Q: The target is a universal stress protein from Halobaculum: MSDVLLGTVVVPVASPDDARVTATALDEYVDDIDRVTVVHVIERSGAPPEETGEEGRTGVSDEALAAFETAFDGSDVEGRRVYSTDVVDGILDVAAEVGATAVVFTPREGGRLVRYLSGDVALRLVTEAPIPVISLPRSDAEA

The starting nanobody, numbered sequentially along its chain: QVQLQESGGGLVQPGGSLRLSCAASGTDLRNGMMGWYRQAPGKERELVASILRYGTFYYAESVEGRFTISRDNVKNTLYLQMNSLKPEDTAMYYCRDDEKQSWGQGTQVTVSS

The two are predicted to dock like this:
């Protein structure tokens, strides 16, 4: 039996643009991937609001997940919207539930750790995840 | 031994609401691995909503915006608030402790005009 590092991967995305960039980067490895779960974490304390039809948060989540599903060439993709008080906990909870073999993300445009949702999110993923955490380059050619 | 007892099912009109409860004993809901599942006649049992170990909440797309899962750690009880019910929500609803793989007996929800 061969273990595949990218067999079942969890892909956190923060926005439609982030989702498109990540999907494009991940496409370079599509032949190695069996299944992708793209996840968007809505950060909040406690349970979701009782009126869950509000457009702001779920609308952005829907757009991000759809953007990934549209941009990624692989055939086995599942989108998940989840709610957590901590983005890292949300990502890792999903990874555990789906039996992920890796968490895969791209650095956000802008390059500075403090400029995207939390500079600590990537660091915490690397230090806390029980599975490999992989940062894919956005576009390589520019040296 | 884990015992899960669901209640709150019943017959309601389309557009109505129900609140399901799952009283747990022999397990501590603070561990956070609980879910609501449903099975309609002739269909496979499906996950409806869950609370994961670190408090992450998940909802199936078919119930998003209409159902809300919650828990009361003092009463050791899991809830499912179901609003805007539709005929396709008709099913037997089960509470499950996902860590212990224990099921409740189920409570019937029927949505009919």
């Amino acid at each position: 039996m061969s273990d595949v590092l990218l067999g079942t991967v969890v892909v956190p995305v923060a926005s439609p643009d982030d989702a498109r960039v990540t999907a494009t980067a991940l496409d370079e490895y599509v032949d190695d991937i069996d299944r992708v779960t793209v996840v968007h974490v809505i950060e909040r304390s406690g349970a979701p609001p009782e009126e869950t039809g509000e457009e702001g948060r779920t609308g952005v989540s829907d757009e991000a997940l759809a953007a990934f599903e549209t941009a990624f060439d692989g055939s086995d993709v599942e989108g998940r919207r989840v709610y957590s008080t901590d983005v890292v906990d949300g990502i890792l909870d999903v990874a555990a539930e789906v039996g992920a073999t890796a968490v895969v993300f791209t650095p956000r445009e802008g390059g500075r750790l403090v400029r995207y949702l939390s500079g600590d999110v990537a660091l915490r993923l690397v230090t806390e995840a029980p599975i490999p955490v992989i940062s894919l380059p956005r576009s390589d050619a520019e040296a | 031994q884990v015992q899960l007892q669901e209640s709150g099912g019943g017959l309601v009109q389309p557009g109505g609401s129900l609140r399901l409860s799952c009283a747990a004993s022999g397990t501590d809901l603070r561990n956070g691995m609980m879910g609501w599942y449903r099975q309609a006649p002739g269909k496979e049992r499906e996950l409806v909503a869950s609370i994961l170990r670190y408090g992450t909440f998940y909802y199936a797309e078919s119930v998003e915006g209409r159902f809300t899962i919650s828990r009361d750690n003092v009463k050791n009880t899991l809830y499912l608030q179901m609003n805007s019910l539709k005929p396709e929500d008709t099913a037997m609803y089960y509470c499950r402790d996902d860590e212990k793989q224990s099921w409740g007996q189920g409570t019937q929800v029927t949505v009919s005009s």

A: All structures and binding effects described here come from computation, not measurement.

Q: In the binder's CDR2, Y54 rests against target D89 and D93, with a backbone hydrogen bond to D93. T56 touches target V82 and G90 and also hydrogen-bonds to D93. What does Y54V+T56I do?

A: It is predicted to be severely damaging, with no reliable pose. Isoleucine lacks threonine's hydroxyl, which may matter beside D93, but either substitution could be responsible.

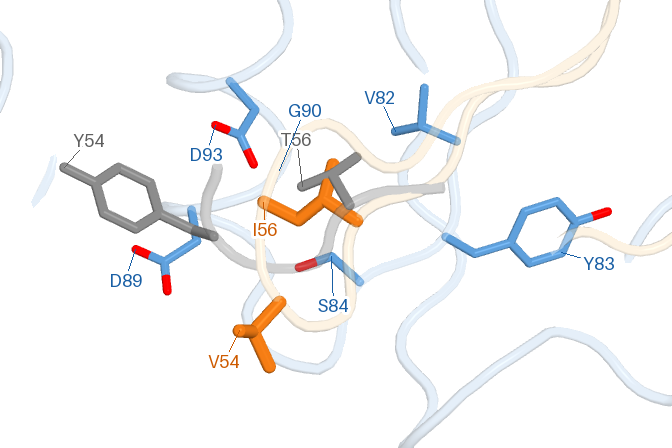
Y54V+T56I overlaid on the parent pose near target V82, D89 and D93, with old side chains gray, new ones orange and target residues blue. In every panel, a dashed line is a polar contact in that particular model; the text goes by what most predictions agree on, which may be fewer bonds.

Q: And Y54F, at the same site beside target D89 and D93?

A: It is predicted to be tolerated, ranking about level, so the parent sequence stays. Phenylalanine keeps the same contacts, suggesting that the tyrosine hydroxyl adds little.

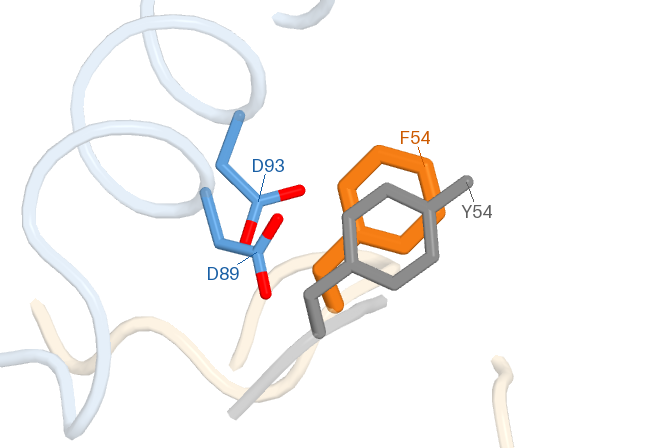
Y54F beside target D89 and D93.

Q: Binder M33, in CDR1, has no lasting contact, while L52, in CDR2, lies against target D93 and E97. How does M33S+L52Y fare?

A: It ranks higher and becomes the parent sequence. S33 hydrogen-bonds to target E97, while Y52 hydrogen-bonds to R80 and covers D93, V94 and E97. Both hydroxyls find charged partners, which plausibly outweighs binder Y54 leaving target D89 and binder D98 approaching the like-charged E97. Their separate shares are unknown.

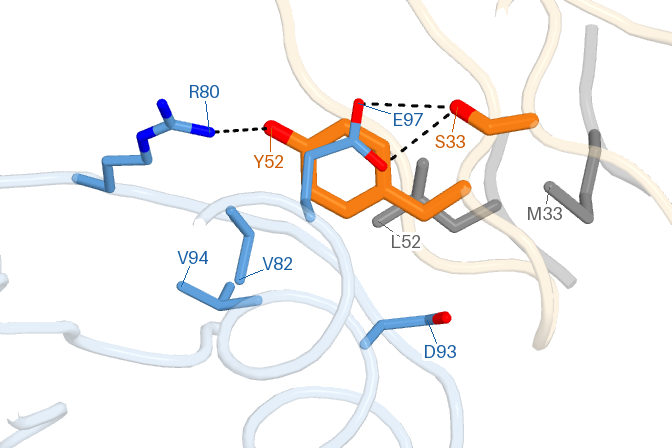
M33S+L52Y with target R80, D93, V94 and E97.

Q: Binder Y52 now links target R80 to the helix carrying D93, and T56 touches V82 and S84 while hydrogen-bonding to D93. What about Y52A+T56I?

A: This mutant ranks far lower and has no dependable placement. Losing the ring, the threonine hydroxyl or both could explain it.

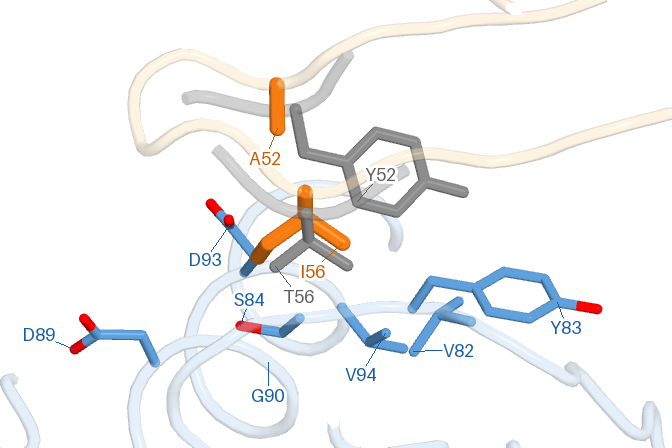
Y52A+T56I overlaid on the parent pose near target V82, D93 and V94.

Q: Binder F57 contacts target A47, P48 and Y83, and its backbone hydrogen-bonds to that of Y83. What happens with F57L?

A: It is expected to help and is carried forward. Leucine keeps the backbone bond and settles against target R44 and P49. A smaller hydrophobic side chain may fit more easily beside this loop.

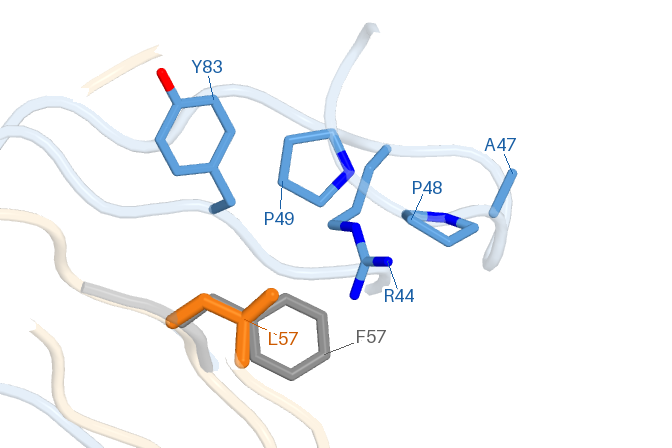
F57L with target R44, P48, P49 and Y83.

Q: What does Y52N do to the binder position touching target R80, D93, V94 and E97?

A: It is expected to hurt badly, leaving no trustworthy pose. Asparagine is probably too short to reach R80 and too polar to replace the packing that tyrosine or leucine provides.

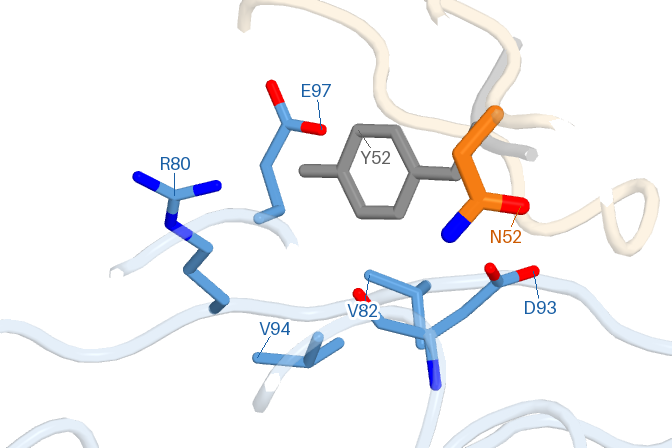
Y52N overlaid on the parent pose near target R80, D93 and E97.

Q: Binder Y54 and G55 both hydrogen-bond to target D93 through their backbones, and Y54 also leans on it. How about Y54R+G55D?

A: The pair is predicted to be advantageous and joins the parent sequence. R54 keeps the backbone bond, lies along target D89, L92 and D93, and forms salt bridges with D89 and E128. D55 only grazes R44, Y83 and D93, and binder Y52 loses touch with V94. A positive charge on this acidic patch is the likely benefit, though neither substitution appears alone.

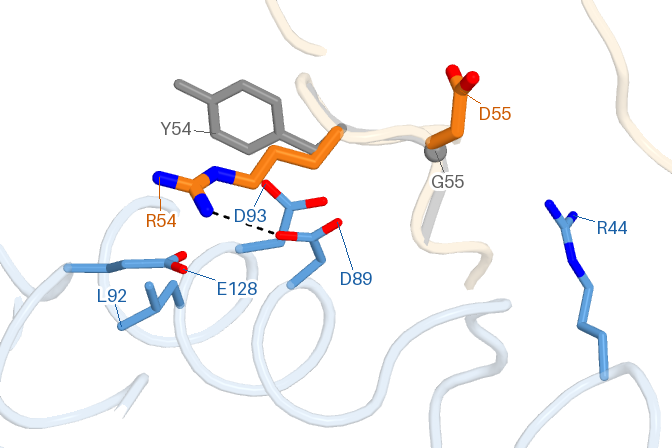
Y54R+G55D with target R44, D89, L92, D93 and E128.

Q: Binder R53 only brushes target D93, while Y58 sits against the strand residues R80 and V82. What comes of R53A+Y58L?

A: It ranks about the same and is not kept. A53 remains peripheral and L58 touches the same strand residues, so position 58 seems to need nonpolar bulk more than a ring.

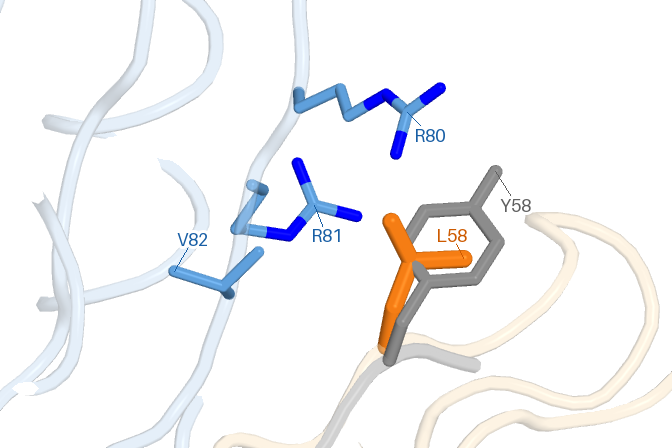
Y58L against target R80, R81 and V82.

Q: With R54 and D55 present, binder Y52 still bonds to target R80 and touches D93 and E97. How does Y52N fare here?

A: Again it is predicted to be severely damaging, with no credible pose. The added salt bridges apparently cannot make up for the tyrosine.

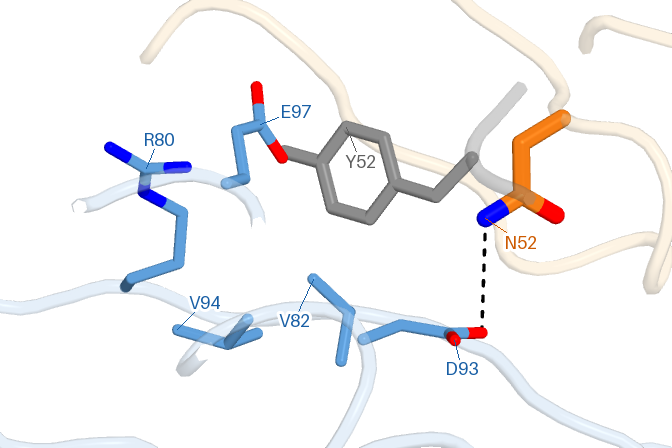
Y52N with target R80, D93, V94 and E97.

Q: What about R53A+E99D? Binder R53 skims target D93, and E99, in CDR3, has no persistent contact.

A: It is predicted to be tolerated, without displacing the parent sequence. A53 still skims D93 and D99 finds no steady partner, so both positions appear marginal.

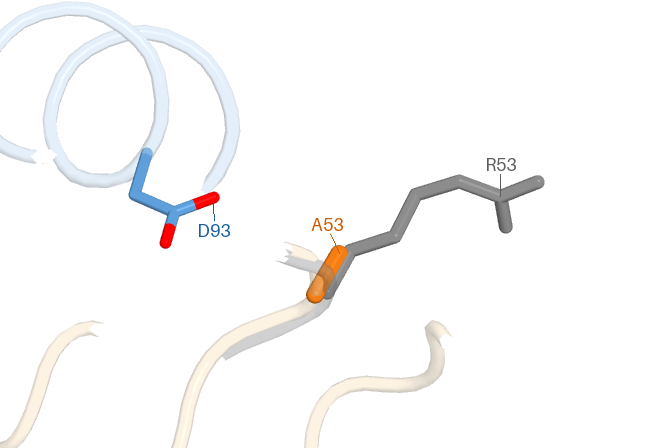
R53A near target D93.

Q: And R53A alone, given that arginine's faint contact with target D93?

A: The ranking is essentially unchanged, and the parent sequence stays. Alanine makes a similarly faint contact. Being near an acidic residue does not seem enough to make an arginine useful.

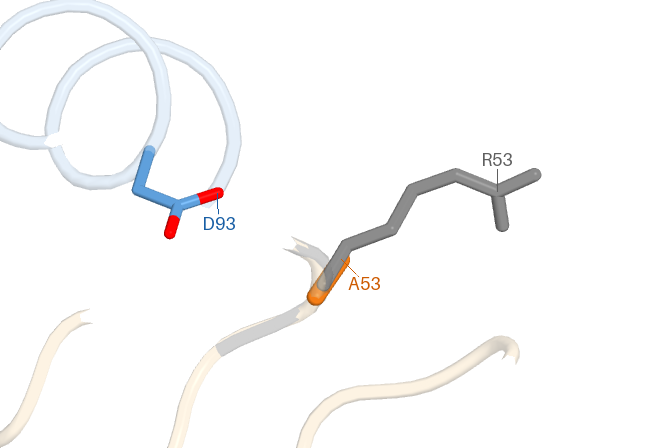
R53A beside target D93.

Q: Binder R54 pairs with target D89 and E128, and T56 nestles against V82 and G90 while bonding to D93. What does R54N+T56Y do?

A: It ranks far lower, and no pose can be trusted. Asparagine cannot form salt bridges, and tyrosine may be too large for the threonine's niche.

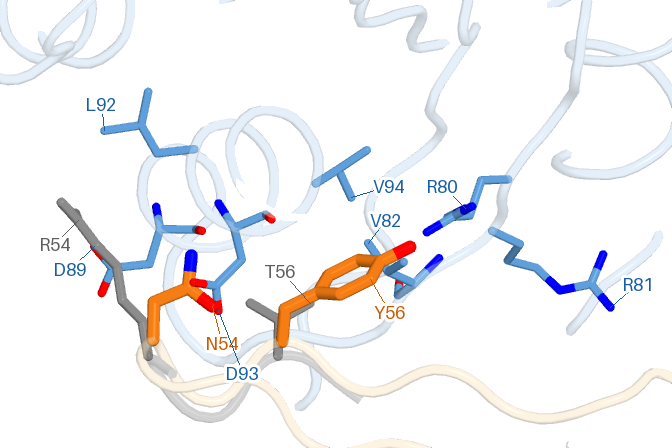
R54N+T56Y overlaid on the parent pose near target V82, D89 and D93.

Q: Binder R53 grazes target D93, while L57 touches R44 and shares a backbone bond with Y83. How does R53H+L57W compare?

A: It is expected to hurt. H53 stays peripheral, and W57 keeps the backbone bond while contacting target R44, Y83 and S84. The contacts do not explain the drop, although tryptophan, like phenylalanine, may be bulkier than this site prefers.

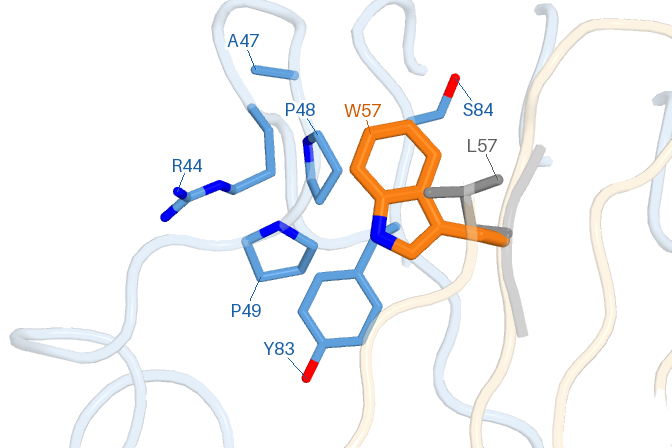
L57W with target R44, Y83 and S84.

Q: Binder Y52 bonds to target R80, and R54 to D89 and E128. What follows from Y52L+R54S?

A: The mutant ranks lower. L52 still touches target D93 and E97, and S54 touches D89 and hydrogen-bonds to D93, but the R80 bond and the salt bridges of position 54 are gone. Binder T56 also loses its backbone bond to D93, and Y58 leaves R80. These losses probably outweigh what serine adds.

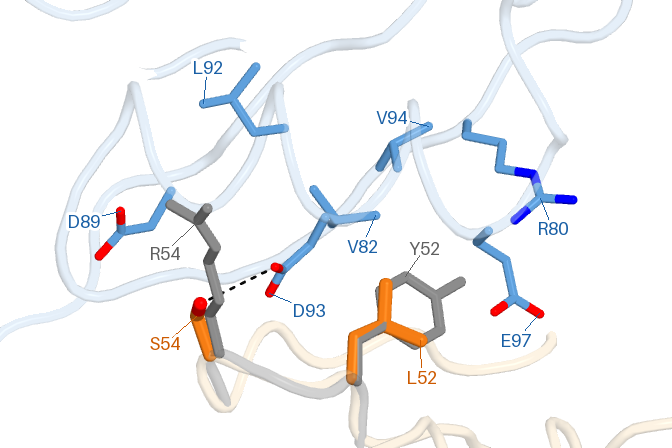
Y52L+R54S with target R80, D89, D93 and E97.

Q: What about Y52W+L57K, replacing the binder residues that meet target R80 and R44, respectively?

A: This is predicted to be highly damaging, with no convincing pose. Tryptophan may not fit the tyrosine's place, and lysine could be repelled by R44, but the effects cannot be separated.

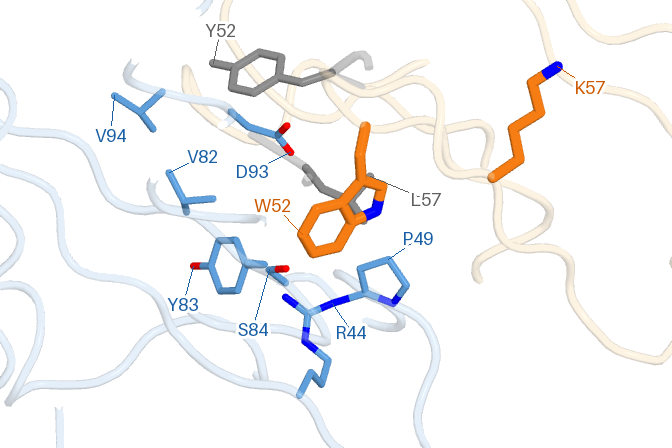
Y52W+L57K near target R44, V82, Y83 and D93.

Q: Binder Y52 reaches target R80, T56 sits by V82 and G90, and both touch D93. How does Y52R+T56Y do?

A: It is expected to hurt greatly, and its placement is unreliable. Arginine could be repelled by R80 despite the acidic residues nearby, and tyrosine may crowd position 56.

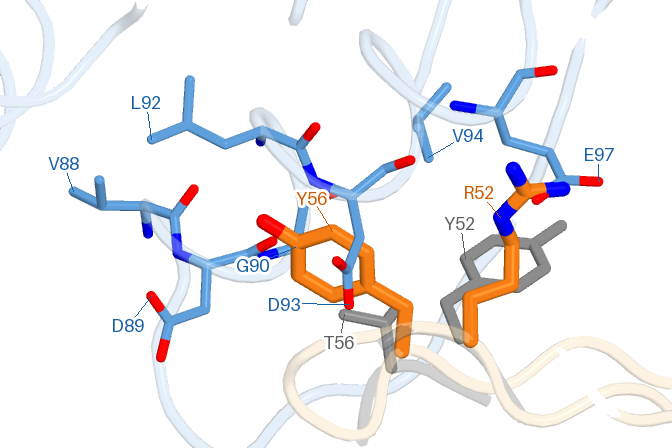
Y52R+T56Y overlaid on the parent pose near target G90, D93 and E97.

Q: Binder R54 bridges to target D89 and E128, and Y59 rests on Y83. What is the result of R54V+Y59L?

A: It ranks far lower, and the binder adopts a different pose. V54 has no stable contact, and L59 meets target L113 instead. Losing the charge, the ring or both may release the binder from its original site.

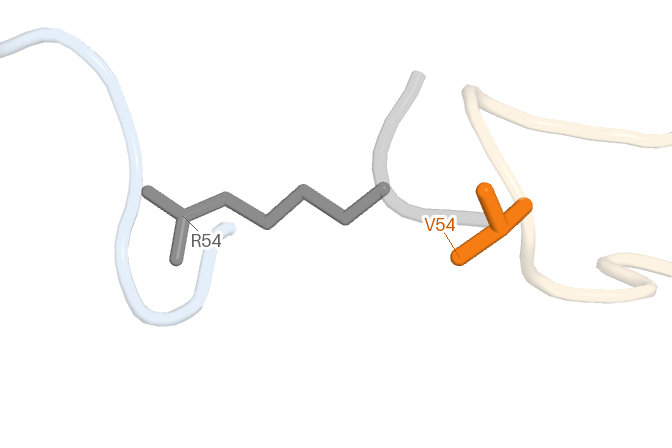
R54V with the parent binder overlaid on the mutant's pose, and no target residue near enough to draw.

Q: Which design ranks highest overall?

A: The one carrying M33S+L52Y+Y54R+G55D+F57L ranks far above the start and has a confidently predicted interface: QVQLQESGGGLVQPGGSLRLSCAASGTDLRNGSMGWYRQAPGKERELVASIYRRDTLYYAESVEGRFTISRDNVKNTLYLQMNSLKPEDTAMYYCRDDEKQSWGQGTQVTVSS

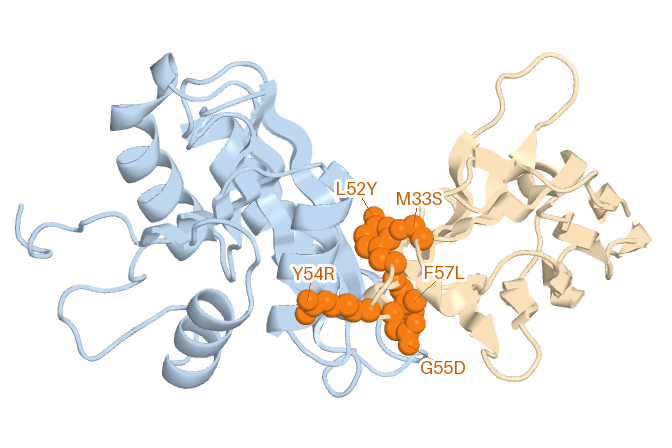
The final complex, with the target pale blue, the binder pale orange and substituted side chains as orange spheres.

Q: What does this target want from a binder?

A: The predictions favor a CDR2 that spans the target's R80–S84 strand and the acidic helix around D93. On the binder, they favor tyrosine at 52 to reach target R80, arginine at 54 for D89 and E128, and a small hydroxyl-bearing threonine at 56 for D93. Leucine suits 57, whose backbone pairs with target Y83, and either tyrosine or leucine serves at 58. In support, binder S33 bonds to target E97, Y59 rests on Y83, and E64 pairs with R81. Binder positions 53 and 99 appear to matter little.

The clearest thing to avoid is asparagine at 52. The predictions also disfavor alanine, tryptophan or arginine at 52, valine, asparagine or serine at 54, isoleucine or tyrosine at 56, tryptophan or lysine at 57, and leucine at 59, though each of these appears only alongside another substitution.